Q: The target is a PilZ domain-containing protein from Candidatus Omnitrophota: MSQKVERRKYPRIRDENISIKLSGDGFDTITQSLDVSASGIYCKVDRPIPVMSRVQLVLSLPGKPNASHPITMNIDGVVVREHPVKKDGRVQYYDVAIFFNMLMPKERKSLIQYINSRVE

The starting binder is a nanobody, with both chains numbered sequentially: QVQLVESGGGSVQAGGSLRLSCAASGSVSGIDLMGWFRQAPGKEREGVAALNTVSGITYYANSVKGRFTVSLDNAKNTVYLQMNSLKPEDTALYYCAAFDFVTDSDGRPVITSYWGQGTQVTVSA

Backbone model:
Amino acid sequence: MSQKVERRKYPRIRDENISIKLSGDGFDTITQSLDVSASGIYCKVDRPIPVMSRVQLVLSLPGKPNASHPITMNIDGVVVREHPVKKDGRVQYYDVAIFFNMLMPKERKSLIQYINSRVE
Amino acid sequence: QVQLVESGGGSVQAGGSLRLSCAASGSVSGIDLMGWFRQAPGKEREGVAALNTVSGITYYANSVKGRFTVSLDNAKNTVYLQMNSLKPEDTALYYCAAFDFVTDSDGRPVITSYWGQGTQVTVSA
Repeated sequence: MSQKVERRKYPRIRDENISIKLSGDGFDTITQSLDVSASGIYCKVDRPIPVMSRVQLVLSLPGKPNASHPITMNIDGVVVREHPVKKDGRVQYYDVAIFFNMLMPKERKSLIQYINSRVE
Repeated sequence: QVQLVESGGGSVQAGGSLRLSCAASGSVSGIDLMGWFRQAPGKEREGVAALNTVSGITYYANSVKGRFTVSLDNAKNTVYLQMNSLKPEDTALYYCAAFDFVTDSDGRPVITSYWGQGTQVTVSA
């Protein structure tokens, strides 16, 4: 397959300062993002979460300097990629991509504003 | 750049079967995952079934395992959803979706999604 050109609909950042609580059927876990955009998030998890699993995300975005508190938002997501990362034949963690199935307009605006503030 | 057209929706009685089709056209060579989502009245959209277009591995939501089968005809760029043993709870607008995880210039995955208009499935008791 030929290497693709960038087709990003929304700006994307590499930002490990976003805390993520992922909740699903029978699990809770906390992680940090690797890549975030308005359409989805890429992160590492310590357990398998099958593709097509529905997850609830609570994102905690650090505030701007002089802001009173971080911004939190609740997002309904679906796992669309899961890849185990192995060392010496043992799974160390799972790389997952989570598509934001529903992102309310206010939350979308806040997320885009955060992303734009970090790109510059 | 990717167009998805669903067909095959309709009304059936509980216990019946339907087969949905989704024809993909355009820049389809970059699609890594194709599948089906559904949205029932008053509910959030949920994933139903999907297929990795390279490996052929299939994925199913727990609520449909054993009843639904997703498949791909590569020659026609068409994904199917065979729905058997239908229940009233399966009543929903069914969307075909395709996902592109292509690495951007930074070597990082980007989630791009494409969606059809949806096709209605109604299951009466």

A: All structures and binding changes here are computed predictions, not laboratory measurements.

Q: Where does the D106R design land relative to the starting nanobody?

A: Above it in predicted binding, so it becomes the incumbent. In the binder's CDR3 loop, Asp106 has no lasting contact, whereas the longer arginine reaches the target's Val119. The pose also shifts, bringing binder Pro109 against target Asp35 and binder Ile111 against target Tyr42, so the benefit may be partly indirect.

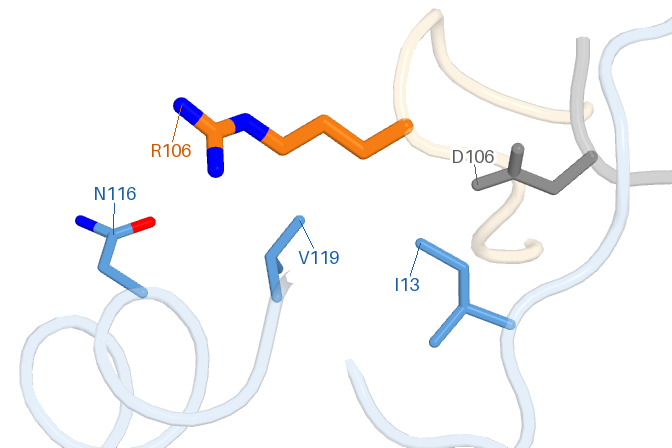
D106R near target Ile13, Asn116 and Val119, with the old binder laid onto the new pose, the old side chain gray, the new one orange and target residues blue. Each close-up shows one of several predicted models, with close polar atoms joined by dashes; the description keeps to bonds found in a majority of the models.

Q: Could I31W, S105L and I111L boost the binder's affinity?

A: No, predicted binding falls sharply. Position 31 in CDR1 makes no stable contact either way, and Leu105 loses the serine's contact with target Tyr10. In a shifted pose, Leu111 keeps the target's Ser39, Val80 and Phe99 but loses Gly40, Tyr42 and Ala97. Leucine's different branching may fit this patch poorly, though the swaps cannot be separated.

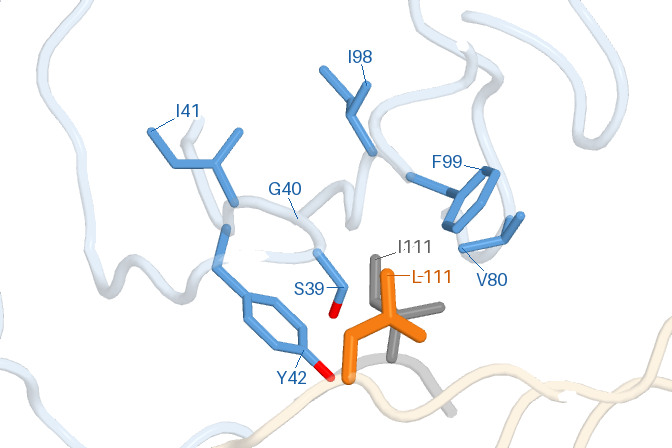
I111L among target Ser39, Gly40, Tyr42, Val80 and Phe99.

Q: Is binding predicted to increase, decrease or stay unchanged with S55T, R106Y and V110D?

A: To decrease. Asp110 forms a hydrogen bond to target Ser39, which valine only grazes, but Tyr106 gives up target Val119, and binder Ile111 loses target Gly40. Position 55 in CDR2 stays out of contact. Those losses may outweigh the new bond.

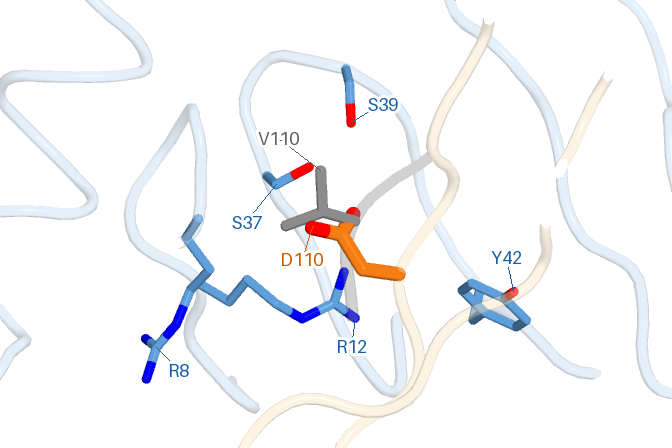
V110D near target Arg12, Ser37, Ser39 and Tyr42.

Q: If the incumbent acquires G30R and F99I, which way would binding move?

A: Far downward, most likely, and the complex can no longer be modelled reliably. In the incumbent, binder Gly30 just brushes target Arg7, while binder Phe99 rests against the target's Val80 and Phe99. Removing an aromatic ring from that hydrophobic contact is a plausible cause.

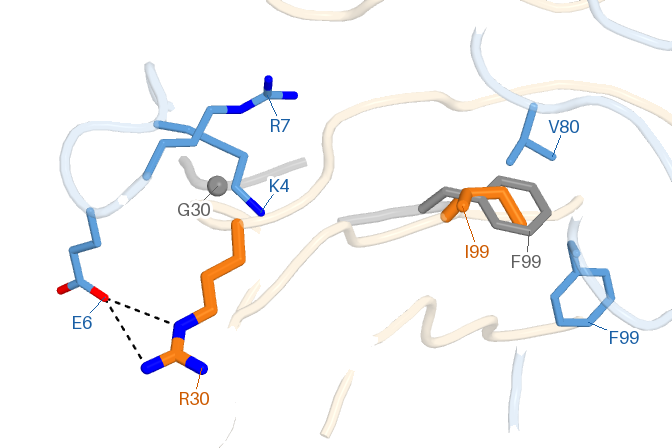
G30R and F99I with target Lys4, Arg7, Val80 and Phe99.

Q: What affinity change is expected from T103P and P109R?

A: An increase, and both swaps enter the incumbent. Pro103 loses the threonine's contact with target Tyr10, and the pose shifts. Arg109 keeps the proline's packing against target Asp35 and Tyr42, and adds a backbone hydrogen bond to Asp35 and salt bridges to target Asp35 and Asp95. Meeting those acids with a positive charge probably explains the gain.

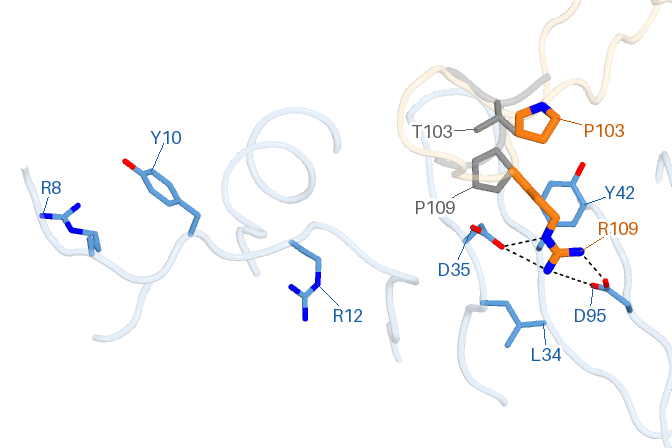
P109R and T103P with target Tyr10, Asp35, Tyr42 and Asp95.

Q: Where does a design with Y59I and F101Q land?

A: Far below the incumbent in the predictions, with no dependable placement on the target. Binder Tyr59 in CDR2 normally covers target Val51 and Met52, and binder Phe101 lies against target Val80 and Arg81. Both swaps remove a broad ring from the interface, and either could be responsible.

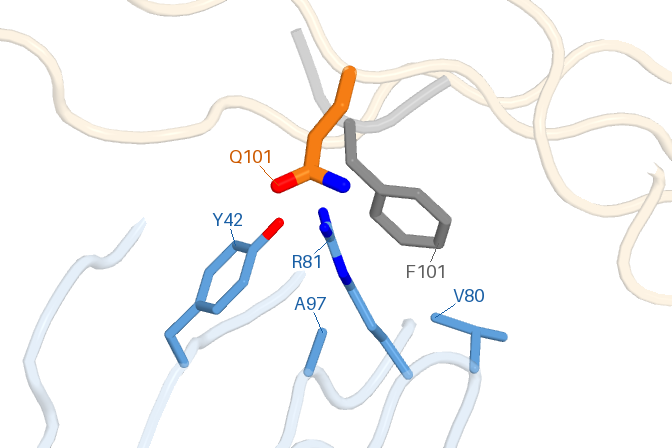
F101Q near target Val80 and Arg81, with the variant laid onto the earlier design's pose.

Q: Could P103T, V110D and S113P strengthen binding?

A: Yes, they likely do, and this becomes the incumbent. Where valine only skims the surface, Asp110 makes a salt bridge to target Arg12, a hydrogen bond to Ser37 and a backbone hydrogen bond to Tyr42. The restored Thr103 hardly meets the target, and Pro113 keeps the serine's contact with target Phe99. Asp110 looks like the main contributor, yet it also appears in an earlier, weaker design without that salt bridge, so its value may depend on its neighbours.

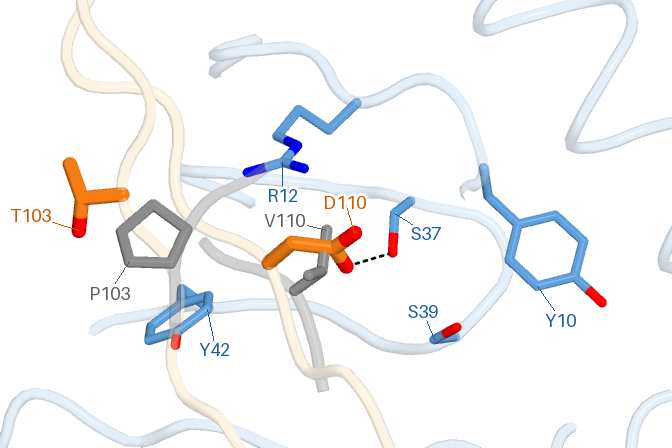
V110D and P103T with target Arg12, Ser37 and Tyr42.

Q: How would you classify the effect of G30R and S55T?

A: Predicted binding is essentially unchanged, so the incumbent stays. Neither position holds a contact before or after. Arg30 being tolerated here points to F99I as the trouble in their earlier pairing, although the surrounding sequence differs.

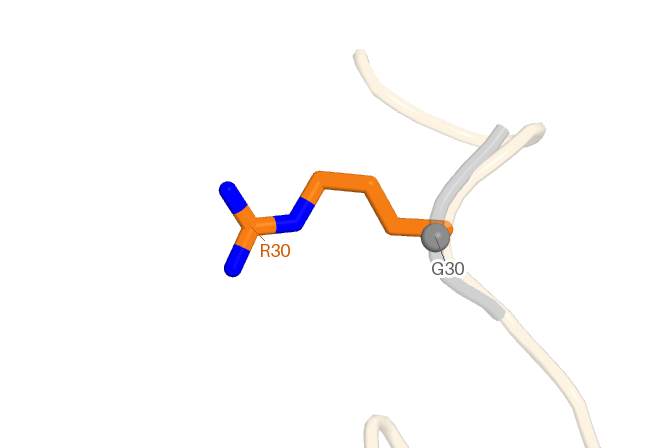
G30R, with no target residue close enough to draw.

Q: Suppose the incumbent takes on I111L and Y114F. Which way does binding go?

A: Steeply downward, most likely. Phe114 gains a contact with target Arg7, but Leu111 trades the target's Val80, Ile98 and Phe99 for Arg12, Ser39 and Ile41. Binder Arg109 also loses its salt bridge to target Asp95. Both Leu111 designs fare badly, suggesting that isoleucine's shape matters, though neither tests it alone.

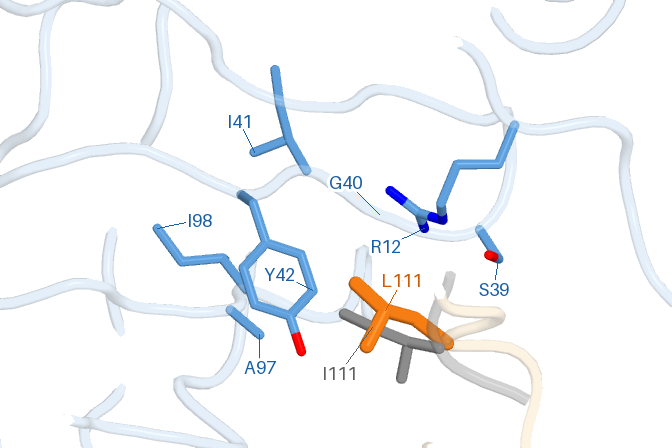
I111L among target Arg12, Ser39, Ile41, Tyr42 and Ile98.

Q: What is the expected affinity change for V54R with V102D?

A: An increase, and both are carried forward. Binder position 54 has no steady partner as either residue. Val102 only grazes target Arg12, whereas Asp102 forms salt bridges with target Lys9 and Arg12, plus a backbone hydrogen bond to Arg12. Binder Asp104 and Arg108 also gain contacts with that arginine. An acid beside this basic stretch is the likelier source of the gain.

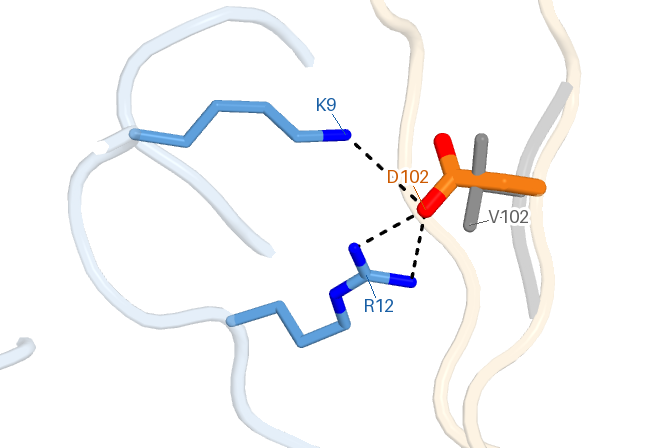
V102D beside target Lys9 and Arg12.

Q: Where do D102N and G107A leave the binder relative to the incumbent?

A: Far below it in predicted binding, with no trustworthy bound structure. Asparagine lacks the charge that pairs Asp102 with target Lys9 and Arg12. Alanine may constrain the loop where Gly107 makes a backbone hydrogen bond to target Arg14. Either could do the damage.

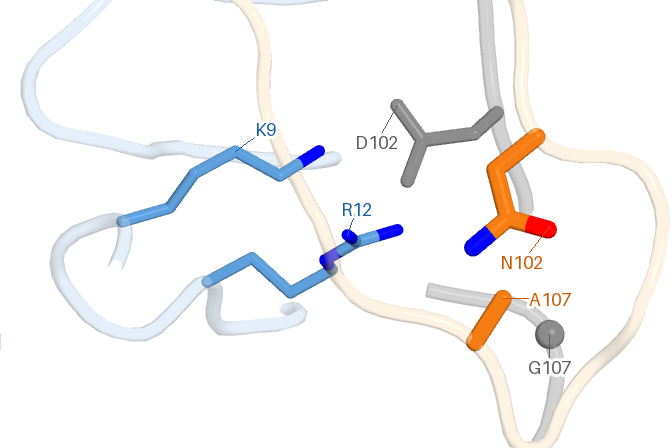
D102N and G107A near target Lys9 and Arg12, with the variant laid onto the earlier design's pose.

Q: Could R109L improve affinity?

A: No, the predicted loss is large. Leucine keeps the backbone hydrogen bond to target Asp35 and sits against Tyr42 and Ala97, but cannot form salt bridges with Asp35 and Asp95. Binder Asp110 and Ile111 also lose their hold on target Tyr42. This lone swap suggests that arginine's charge pairing outweighs any repulsion from the target's nearby Arg14 and Arg81.

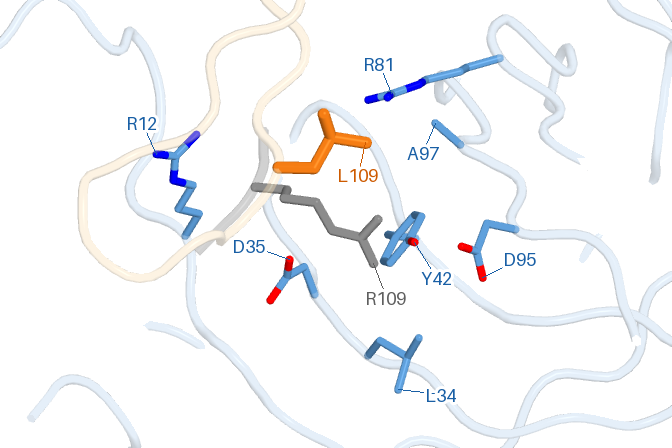
R109L with target Asp35, Tyr42, Asp95 and Ala97.

Q: Do D104W and R109M increase binding, decrease it or leave it level?

A: They greatly decrease it in the prediction, and the pose is too uncertain to read. Methionine is long like arginine but offers no charge to target Asp35 and Asp95. Tryptophan adds bulk where Asp104 meets target Arg12, which may also hurt.

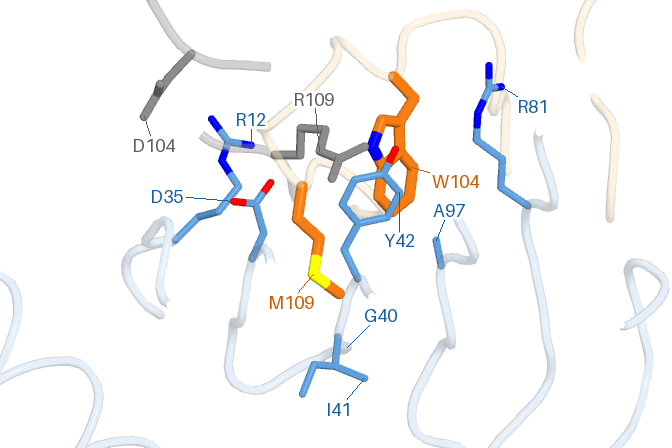
R109M and D104W with target Arg12, Asp35 and Tyr42.

Q: If the incumbent acquires F101T and R109E, where does binding head?

A: Strongly downward, most likely. Thr101 loses target Val80 and scarcely reaches Arg81. Glu109 hydrogen-bonds to target Tyr42 but no longer pairs with Asp35 and Asp95, whose charge it now shares. The pose shifts, and binder Asp102 and Asp104 let go of target Arg12. This fits a need for positive charge at 109, though the missing ring may contribute.

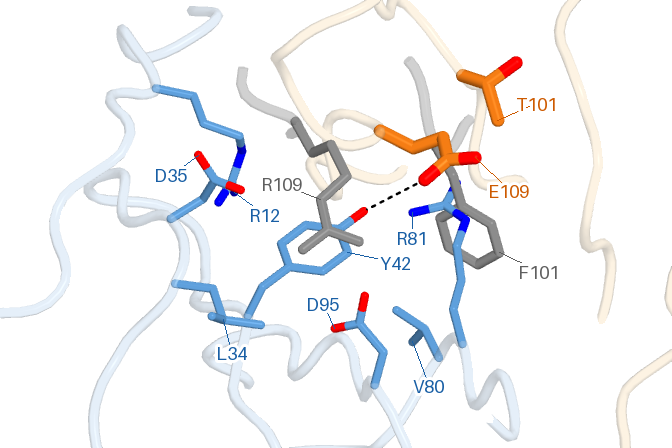
R109E and F101T with target Asp35, Tyr42, Val80, Arg81 and Asp95.

Q: What affinity change is expected from Y59L, F101L and D102Y?

A: A decrease. Leu59 still meets target Val51, but Leu101 keeps only Arg81, losing Val80. Tyr102 leans against target Arg12 without the aspartate's salt bridges. Binder Asp104 picks up a salt bridge to Arg12, which may soften the loss.

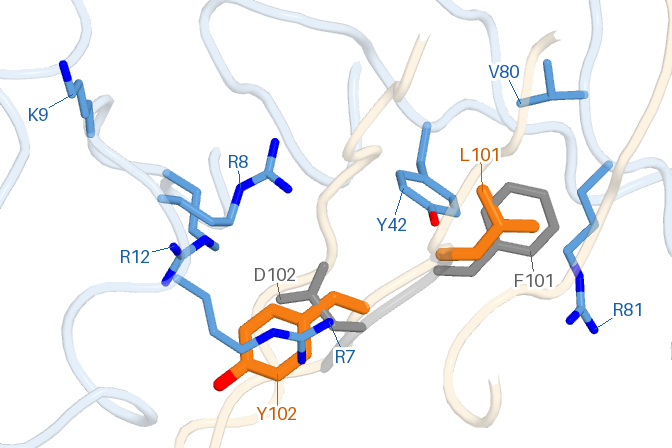
D102Y and F101L with target Lys9, Arg12, Val80 and Arg81.

Q: Where does the design with R108K and P113M land?

A: Far below the incumbent, by prediction. Lys108 keeps the charge and the contact with target Ile13, but loses the packing and backbone hydrogen bond with Arg12. Met113 retains target Phe99 and adds Ser39, while binder Ile111 loses target Phe99. Either swap may unsettle the loop.

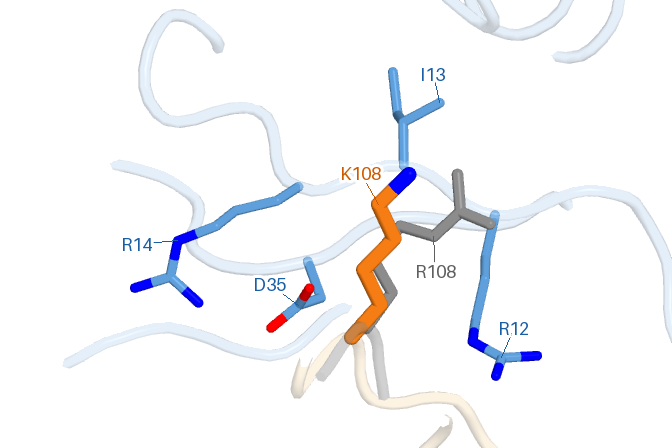
R108K near target Arg12, Ile13 and Arg14.

Q: Could D104P and R106M tighten binding?

A: No, they likely weaken it a great deal. Pro104 loses the contact with target Arg12. Position 106 is peripheral either way, brushing target Glu120 as arginine and Arg14 as methionine. Backbone hydrogen bonds from binder Asp102 to target Arg12 and from Gly107 to target Arg14 disappear, perhaps because proline reshapes the loop.

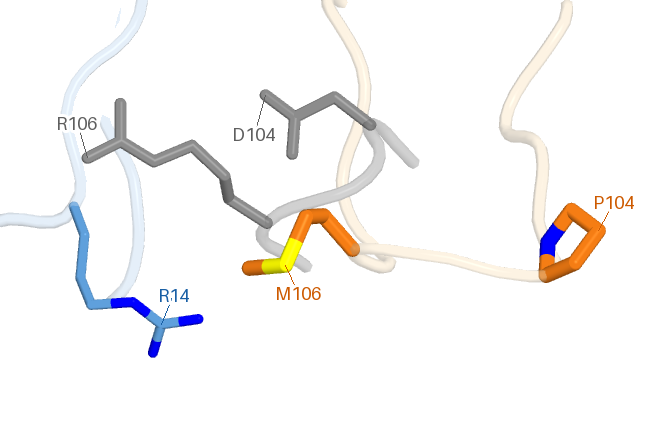
D104P and R106M near target Arg14, with the old binder laid onto the new pose.

Q: How would you classify the effect of G107S?

A: As a large predicted decrease. Serine loses glycine's backbone hydrogen bond to target Arg14 and only skims Arg12 and Asp35. The pose shifts, and binder Asp102 and Asp104 come away from target Arg12. Together with the Ala107 design, this suggests the loop needs glycine's flexibility or small size.

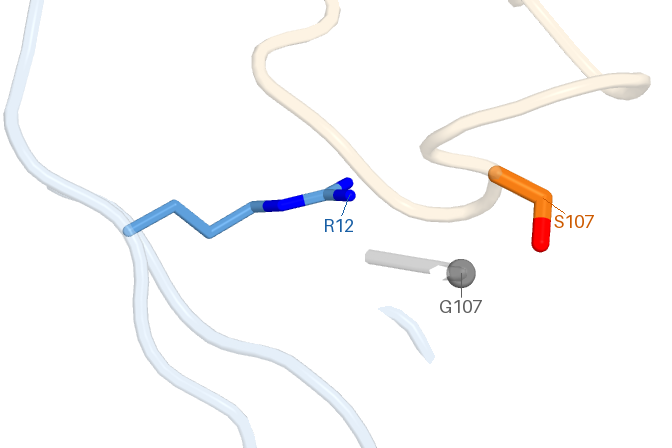
G107S near target Arg12, with the old binder laid onto the new pose.

Q: Which design is best overall?

A: The incumbent carrying V54R, V102D, D106R, P109R, V110D and S113P. Its interface is modelled with confidence, and it is predicted to bind far better than the starting nanobody: QVQLVESGGGSVQAGGSLRLSCAASGSVSGIDLMGWFRQAPGKEREGVAALNTRSGITYYANSVKGRFTVSLDNAKNTVYLQMNSLKPEDTALYYCAAFDFDTDSRGRRDITPYWGQGTQVTVSA

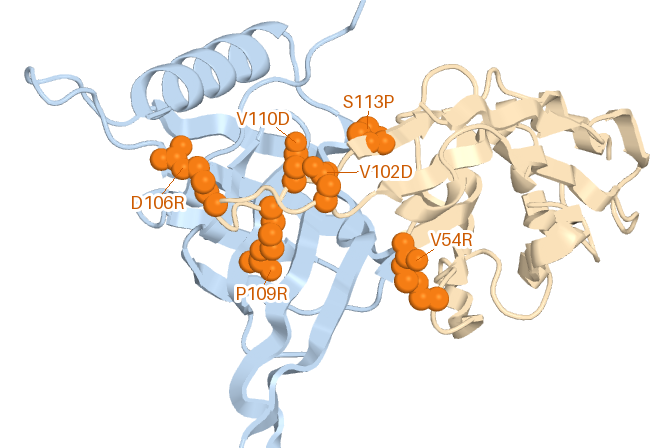
The final complex, with the target pale blue, the binder pale orange and side chains that differ from the start as orange spheres.

Q: What does this target want from a binder?

A: The predictions favor a CDR3 that matches charges around a hydrophobic core. That means arginine at binder position 109 for target Asp35 and Asp95, aspartate at 102 for target Lys9 and Arg12, and aspartate at 110 for target Arg12 and Ser37.

For the core, they favor the binder's Ile111, Phe99 and Phe101 around target Val80, with binder Pro113 and Trp115 on target Phe99. Binder Leu33, Phe37 and Tyr59 cover the target's Val51, Met52 and Val78 between them, though their individual worth is not isolated. Binder Gly107 and, less certainly, Asp104 and Arg108 appear to hold the loop along target Arg12 to Arg14.

The clearest things to avoid are losing the positive charge at 109 and adding a side chain at 107. Evidence from combined swaps also argues against leucine at 111, a neutral residue at 102 and replacing the interface's aromatic rings, while positions 30 and 55 seem to matter little.